Target, the ribonuclease P protein component from Chloroflexota: MEKKFRLRKSKDFLQFRSGRKTYSDQLLRILFRFNCTSFSRVGFSVGKNVGNAVTRNRIKRRLREIVVLSDLLSSFQGDLIIIAKPNSGKSSFDDIRNSLISLVKRI

Starting nanobody, numbered sequentially like the target: QVQLQESGGGLVQAGGSLRLSCAASGSEFSINAMGWYRQAPGKQRELVAVIINGKPYYADSVKGRFTISRDNAKNTVYLQMDSLRPEDTAVYYCNAVQFGGEILAYWGQGTQVTVSS

Backbone model:
């Protein structure tokens, strides 16, 4: 399933490191760059330092919901990576939402 | 690649109704969320309504007046707009979102809704 995606993901991450904007706070870091496509892409990085598999899946699900329900998709056009910091594993939904909205506004 | 085709916009008097439709095509895999945004002149594009996993969500400004629905077999989302007001005048954009290793968000070209007083 993922060998083709893994190769593309490596290339995508290399491109993303160049010419990008980075913002962070205590809960999240975001990486953003404009892209040439007609659609936006949003990726998530929720590492083991955030918690166990249950916690990581919960955080990823919350971030997806925030992206769809909080007007964020209309706030940018391009590629966005959302990186969860360890503190996000113990934070409330509202704290995570407010963090993400605040960071995306800086784009 | 998902393509979105909106229809149903137009001119209507205040208090009237319109029904918007948006059909998605071009992909075999599931579309996880479909919805509507709008942009009035001089304003930012804002969320109007979205259906995700069968559950509708509405902006406060349209709750009780607009109804979103989806036919999953046809990958088509509808927006029934009742009790229209002049402030509902905007270009309405269909939005489709696919979940995977990343979110992919697609936009339609928009359909104009004009509500005359």
């Amino acid at each position: 399933m993922e060998k083709k995606f893994r190769l593309r993901k490596s290339k995508d991450f290399l491109q993303f490191r160049s010419g990008r904007k980075t913002y962070s706070d205590q809960l999240l870091r975001i990486l953003f760059r404009f892209n040439c496509t007609s659609f936006s892409r949003v990726g998530f990085s929720v590492g083991k330092n955030v918690g166990n598999a249950v916690t990581r899946n919960r955080i990823k699900r919350r971030l997806r919901e925030i992206v769809v329900l909080s007007d964020l998709l209309s706030s940018f056009q391009g590629d966005l990576i959302i990186i969860a910091k360890p503190n996000s594993g113990k934070s409330s939904f509202d704290d995570i939402r407010n963090s993400l909205i605040s960071l995306v506004k800086r784009i | 690649q998902v393509q979105l085709q909106e229809s149903g916009g137009g001119l209507v008097q205040a208090g009237g109704s319109l029904r918007l439709s948006c059909a998605a095509s071009g992909s075999e895999f599931s579309i996880n969320a479909m919805g509507w945004y709008r942009q009035a002149p001089g304003k930012q594009r804002e969320l109007v309504a979205v259906i995700i996993n069968g559950k509708p969500y509405y902006a406060d400004s349209v709750k009780g007046r607009f109804t979103i629905s989806r036919d999953n077999a046809k990958n088509t989302v509808y927006l029934q707009m009742d009790s229209l007001r002049p402030e509902d005048t905007a270009v309405y954009y269909c939005n489709a979102v696919q979940f995977g290793g990343e979110i992919l968000a697609y936009w339609g070209q928009g359909t104009q809704v004009t509500v005359s007083s």

All structures and changes in binding below are computed predictions, untested by experiment.

## Round 1

What does I31F/L104I, in the binder's CDR1 and CDR3, do? Predicted affinity decreases, so the starting design remains the running best. Ile31 has no stable contact, while Leu104 lies against target Phe39 and Arg41. The variant cannot be placed reliably, leaving the cause open.

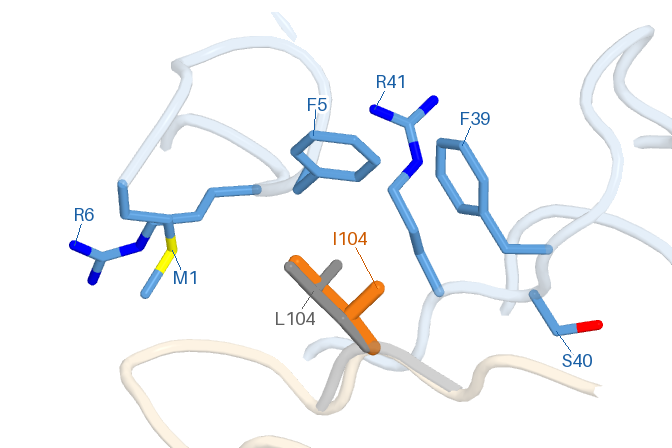
L104I near target Phe39 and Arg41, with the old side chain gray, the new one orange and target residues blue. These views use one predicted model apiece and draw its polar contacts as dashes; the description keeps to bonds found in a majority of the models.

## Round 2

How does F99L/I103F in CDR3 fare? The calculation strongly disfavors it. Phe99 rests on target Arg64 and Val68. Ile103 forms a backbone hydrogen bond with target Val42 and nestles among Val42, Phe44, Arg64 and Val67. A rigid ring may crowd that site, but no dependable model confirms this.

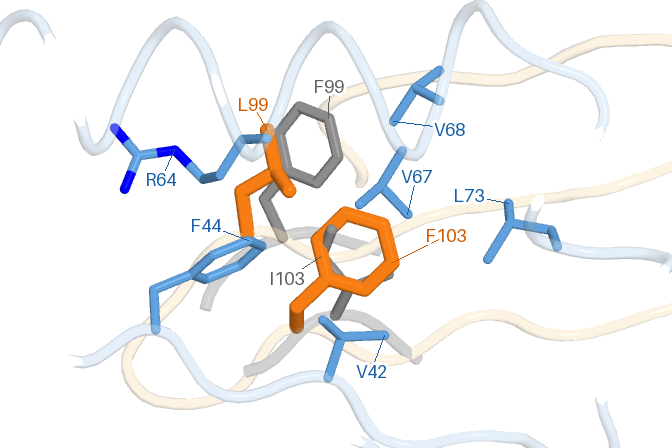
I103F and F99L beside target Val42, Phe44, Arg64 and Val68.

## Round 3

What about E28D/I103M, in CDR1 and CDR3? Predicted affinity increases greatly, giving a new running best. Position 28 makes no lasting contact either way. Met103 keeps isoleucine's contacts and adds target Val68, while binder Leu47 gains packing against target Asp71. The longer, flexible methionine is the likelier contributor, though it is not tested alone.

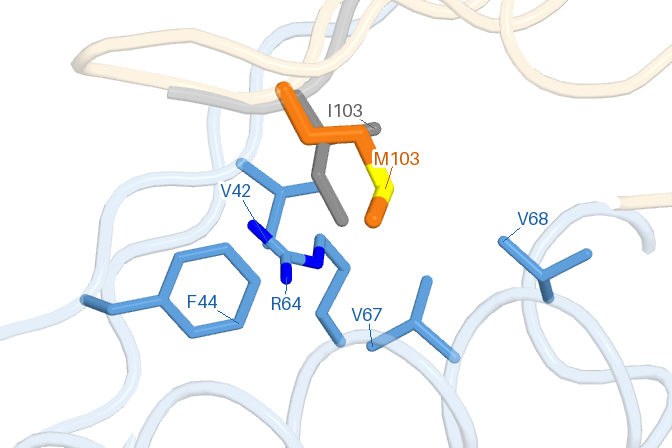
I103M among target Val42, Phe44, Arg64, Val67 and Val68.

## Round 4

What follows from V50P/L104F/A105R, spanning CDR2 and CDR3? The set is predicted to be highly deleterious and is dropped. Val50 only grazes the target, Leu104 meets target Phe39 and Arg41, and Ala105 pairs with the backbone of target Ser40 beside Leu73. No reliable complex emerges; proline may distort the binder, or arginine may overfill alanine's space.

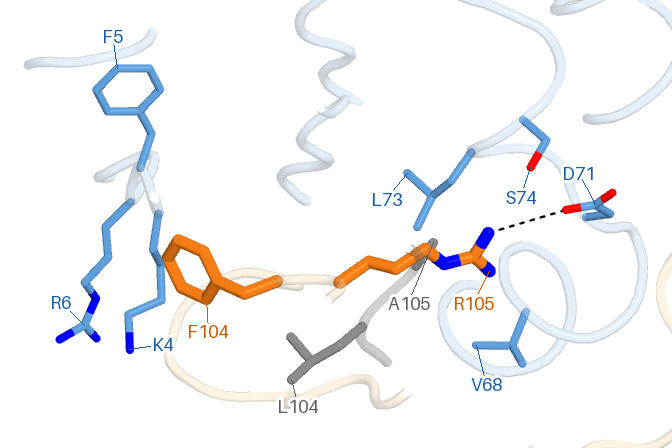
A105R and L104F with target Phe5, Arg6, Asp71 and Leu73.

## Round 5

How does CDR3 respond to V97P/E102L? Predicted affinity decreases sharply. In the running best, Val97 brushes target Val68 and Leu73, and Glu102 lies against target Arg41. The variant's placement is uncertain, but proline could disturb the base of the loop, and leucine removes a negative charge beside the arginine.

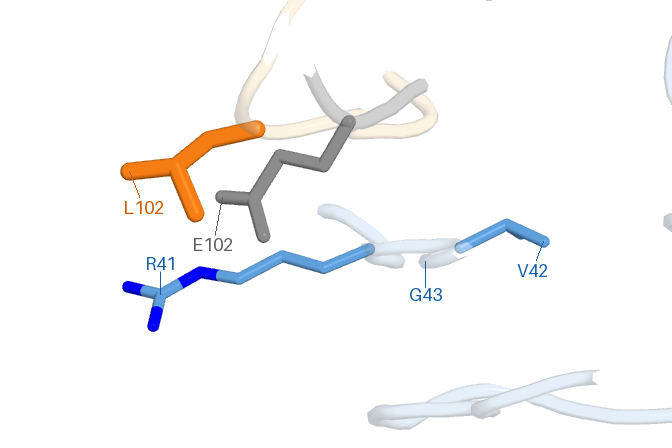
E102L laid onto the earlier pose, near target Arg41, Val42 and Gly43.

## Round 6

What happens with V50L/M103D, in CDR2 and CDR3? The pair is heavily disfavored by the calculation. Val50 lightly touches target Val68 and Leu69, whereas Met103 fills a largely hydrophobic site. Burying a charged aspartate there is probably costly, although the variant yields no trustworthy structure.

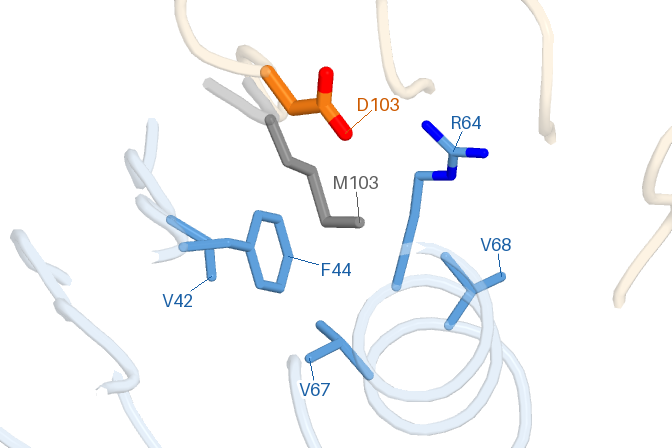
M103D laid onto the earlier pose, among target Val42, Phe44 and Val67.

## Round 7

Does M103L/L104I in CDR3 make a difference? It is predicted to be about neutral, and the running best stays. Leu103 retains the backbone bond and packing with target Val42, Phe44 and Val67, but loses Arg64 and Val68. Ile104 keeps target Phe39 and loses Arg41. The lost contacts appear dispensable in this combination.

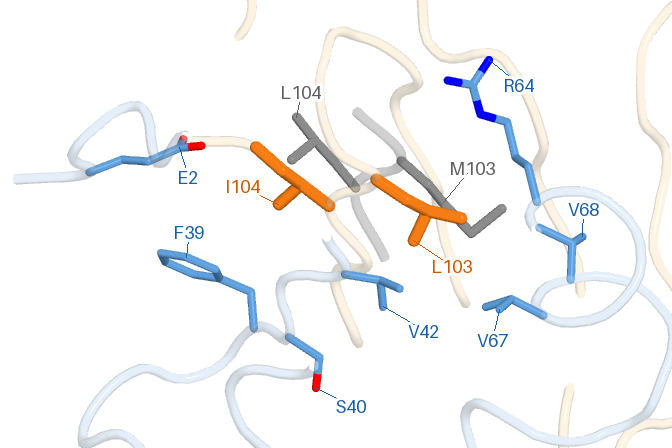
M103L and L104I near target Phe39, Val42 and Val67.

## Round 8

Where does A33F/E102L, in CDR1 and CDR3, lead? To a large decrease in predicted affinity. Ala33 just reaches target Val68, so phenylalanine may lack room, and Leu102 again replaces the glutamate beside target Arg41. Without a credible model of the complex, neither can be singled out.

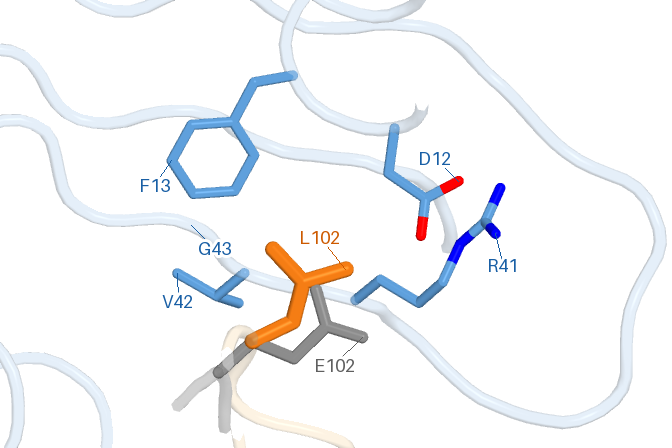
E102L near target Phe13, Arg41 and Val42.

## Round 9

What is the effect of E102Y/M103L in CDR3? Predicted affinity is essentially unchanged, so the pair is not kept. Tyr102 preserves the contact with target Arg41 and adds Arg8, and binder Gln1 gains target Phe5. Leu103 again gives up target Arg64 and Val68. An aromatic ring thus seems tolerated at 102.

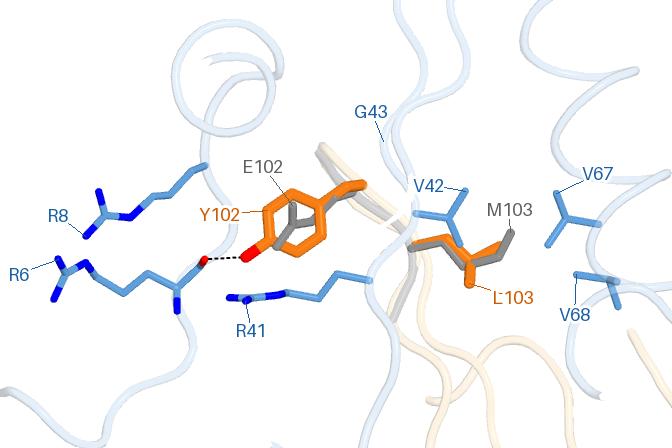
M103L and E102Y near target Arg8, Arg41 and Val42, with the old binder laid onto the new pose.

## Round 10

How does Y57L/L104R, in CDR2 and CDR3, compare? The calculation disfavors it by a wide margin. Tyr57 leans on target Leu69, and Leu104 on target Phe39 and Arg41. The new contacts are unresolved; Arg104 might repel Arg41, and the smaller Leu57 might cover Leu69 less well.

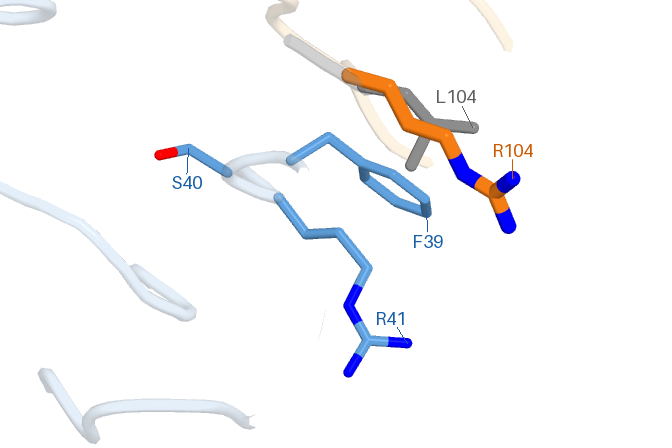
L104R beside target Phe39, Ser40 and Arg41.

## Round 11

What does V97L/G101S/A105P do in CDR3? It is predicted to be strongly deleterious. Pro105 meets target Phe39 but loses alanine's contact with Leu73 and its backbone bond to Ser40, plausibly because proline has no amide hydrogen. The binder shifts, and its Tyr37 and Arg45 leave target Ser74. Gains elsewhere, including Leu97 settling on target Val68 and Ser101 grazing target Val42, evidently fail to compensate.

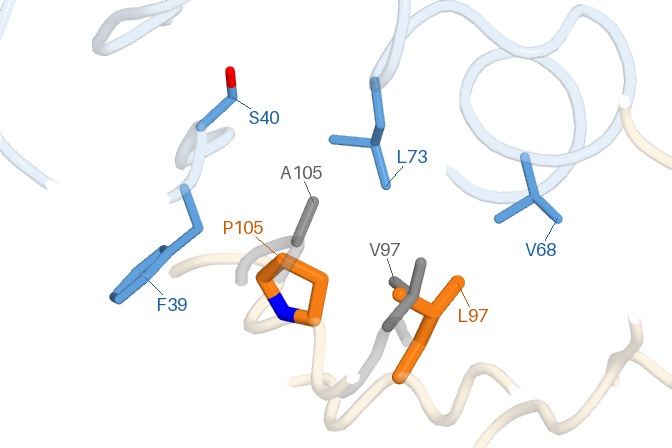
A105P and V97L with target Phe39, Ser40, Val68 and Leu73.

## Round 12

And M103L/L104E, also in CDR3? Predicted affinity decreases steeply. Leu103 behaves as in round 7, Glu104 keeps target Phe39 but loses Arg41, and binder Leu47 loses its packing against target Asp71. Only position 104 differs from that neutral round, implicating glutamate, whose charge probably suits the Phe39 ring poorly.

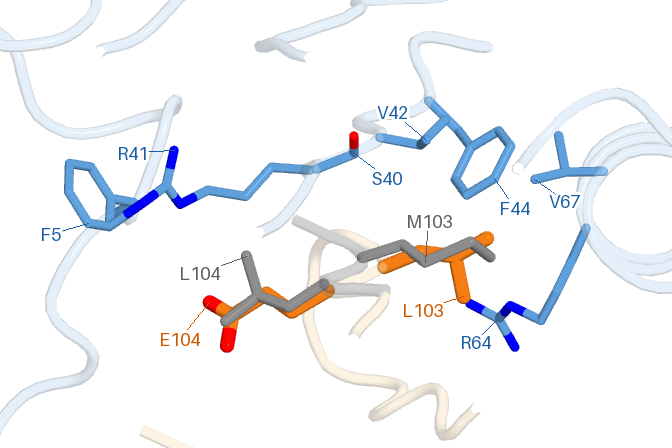
M103L and L104E near target Arg41, Val42 and Phe44, with the old binder laid onto the new pose.

## Round 13

What comes of F99S/A105R in CDR3? It is strongly disfavored by the calculation. Serine removes the ring covering target Arg64 and Val68, and arginine adds bulk and charge where alanine meets target Leu73. Either could be responsible, and the variant has no well-defined pose.

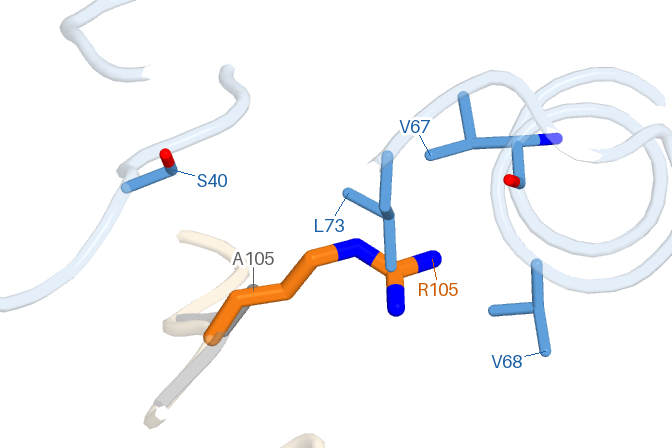
A105R laid onto the earlier pose, near target Ser40 and Leu73.

## Round 14

How does G101E/E102F/L104V in CDR3 turn out? It is predicted to be beneficial and becomes the running best. Phe102 extends the contact with target Arg41 to Val42 and Gly43, which Glu101, unlike glycine, also brushes. Val104 keeps leucine's partners. Binder Tyr37 and Arg45 leave target Ser74, Tyr37 now meeting target Asp71 and hydrogen-bonding to the Val68 backbone. The ring's broader coverage may help, but no substitution is isolated.

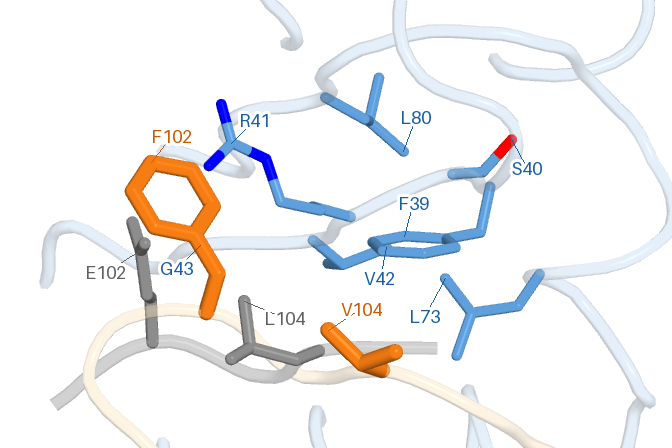
E102F and L104V along target Phe39, Arg41, Val42 and Gly43.

## Round 15

What does I52Y/M103L, in CDR2 and CDR3, bring? Predicted affinity increases, and both substitutions are carried forward. Tyr52 meets target Glu65, Val68 and Leu69, as isoleucine does. Leu103 trades packing against target Arg64 for Val42, and binder Tyr37 and Arg45 return to target Ser74. Earlier pairs containing M103L show no gain, so tyrosine may matter more, its ring and hydroxyl suiting a partly polar patch.

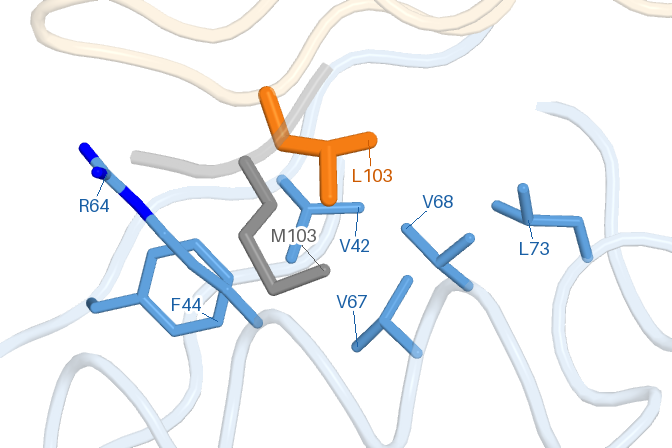
M103L among target Val42, Phe44, Arg64 and Val67.

## Round 16

What about Y52S/N95R/F102S, across CDR2 and CDR3? The calculation disfavors it heavily, and it is set aside. The serines remove Tyr52 from the target helix and Phe102 from target Ser10, Val42 and Gly43, while arginine replaces an asparagine that skims target Leu73. Lost aromatic packing is a plausible cause, though the complex cannot be modelled with confidence.

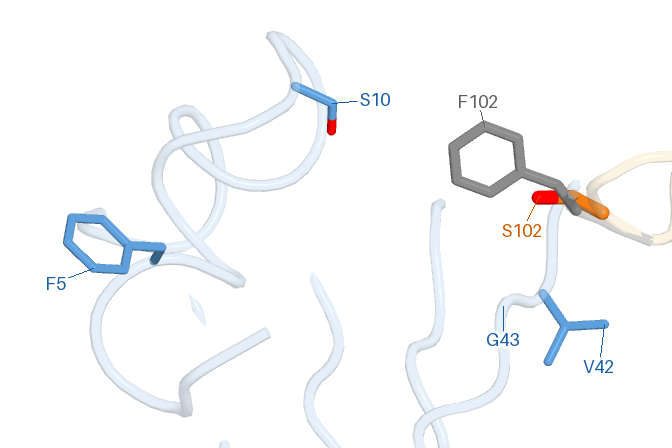
F102S near target Ser10, Val42 and Gly43.

## What the target wants

The best design overall comes from round 15: QVQLQESGGGLVQAGGSLRLSCAASGSDFSINAMGWYRQAPGKQRELVAVIYNGKPYYADSVKGRFTISRDNAKNTVYLQMDSLRPEDTAVYYCNAVQFGEFLVAYWGQGTQVTVSS

It carries E28D/I52Y/G101E/E102F/I103L/L104V, and its predicted affinity is far above that of the start.

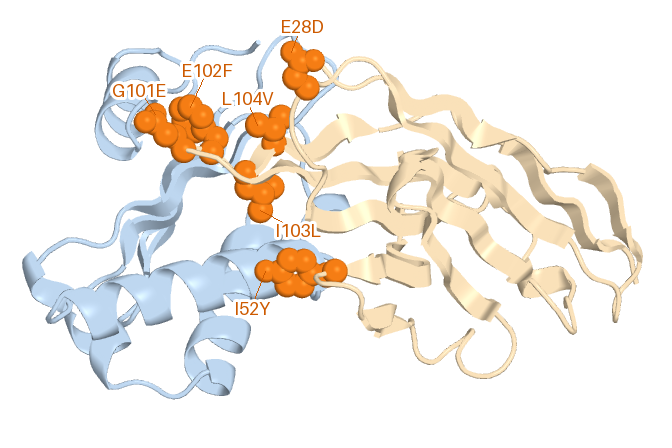
The final complex, with the target pale blue, the binder pale orange and side chains that differ from the start as orange spheres.

The predictions favor a CDR3 whose backbone, at 103 and 105, pairs with the target strand at Val42 and Ser40. They favor methionine or leucine at 103, an aliphatic residue at 104 against target Phe39, and a small alanine at 105. Aromatic residues surround this core: binder Phe102 on the strand, and binder Tyr52, Tyr57 and Phe99 on the target helix from Arg64 to Leu69. Framework Tyr37, Arg45, Leu47 and Trp107 cover target Asp71, Leu73 and Ser74.

The calculation disfavors variants with charge at 103, 104 or 105, phenylalanine at 33 or 103, proline at 50, 97 or 105, or smaller replacements for those aromatic CDR residues. Because the substitutions come in groups, most of these preferences remain inferences.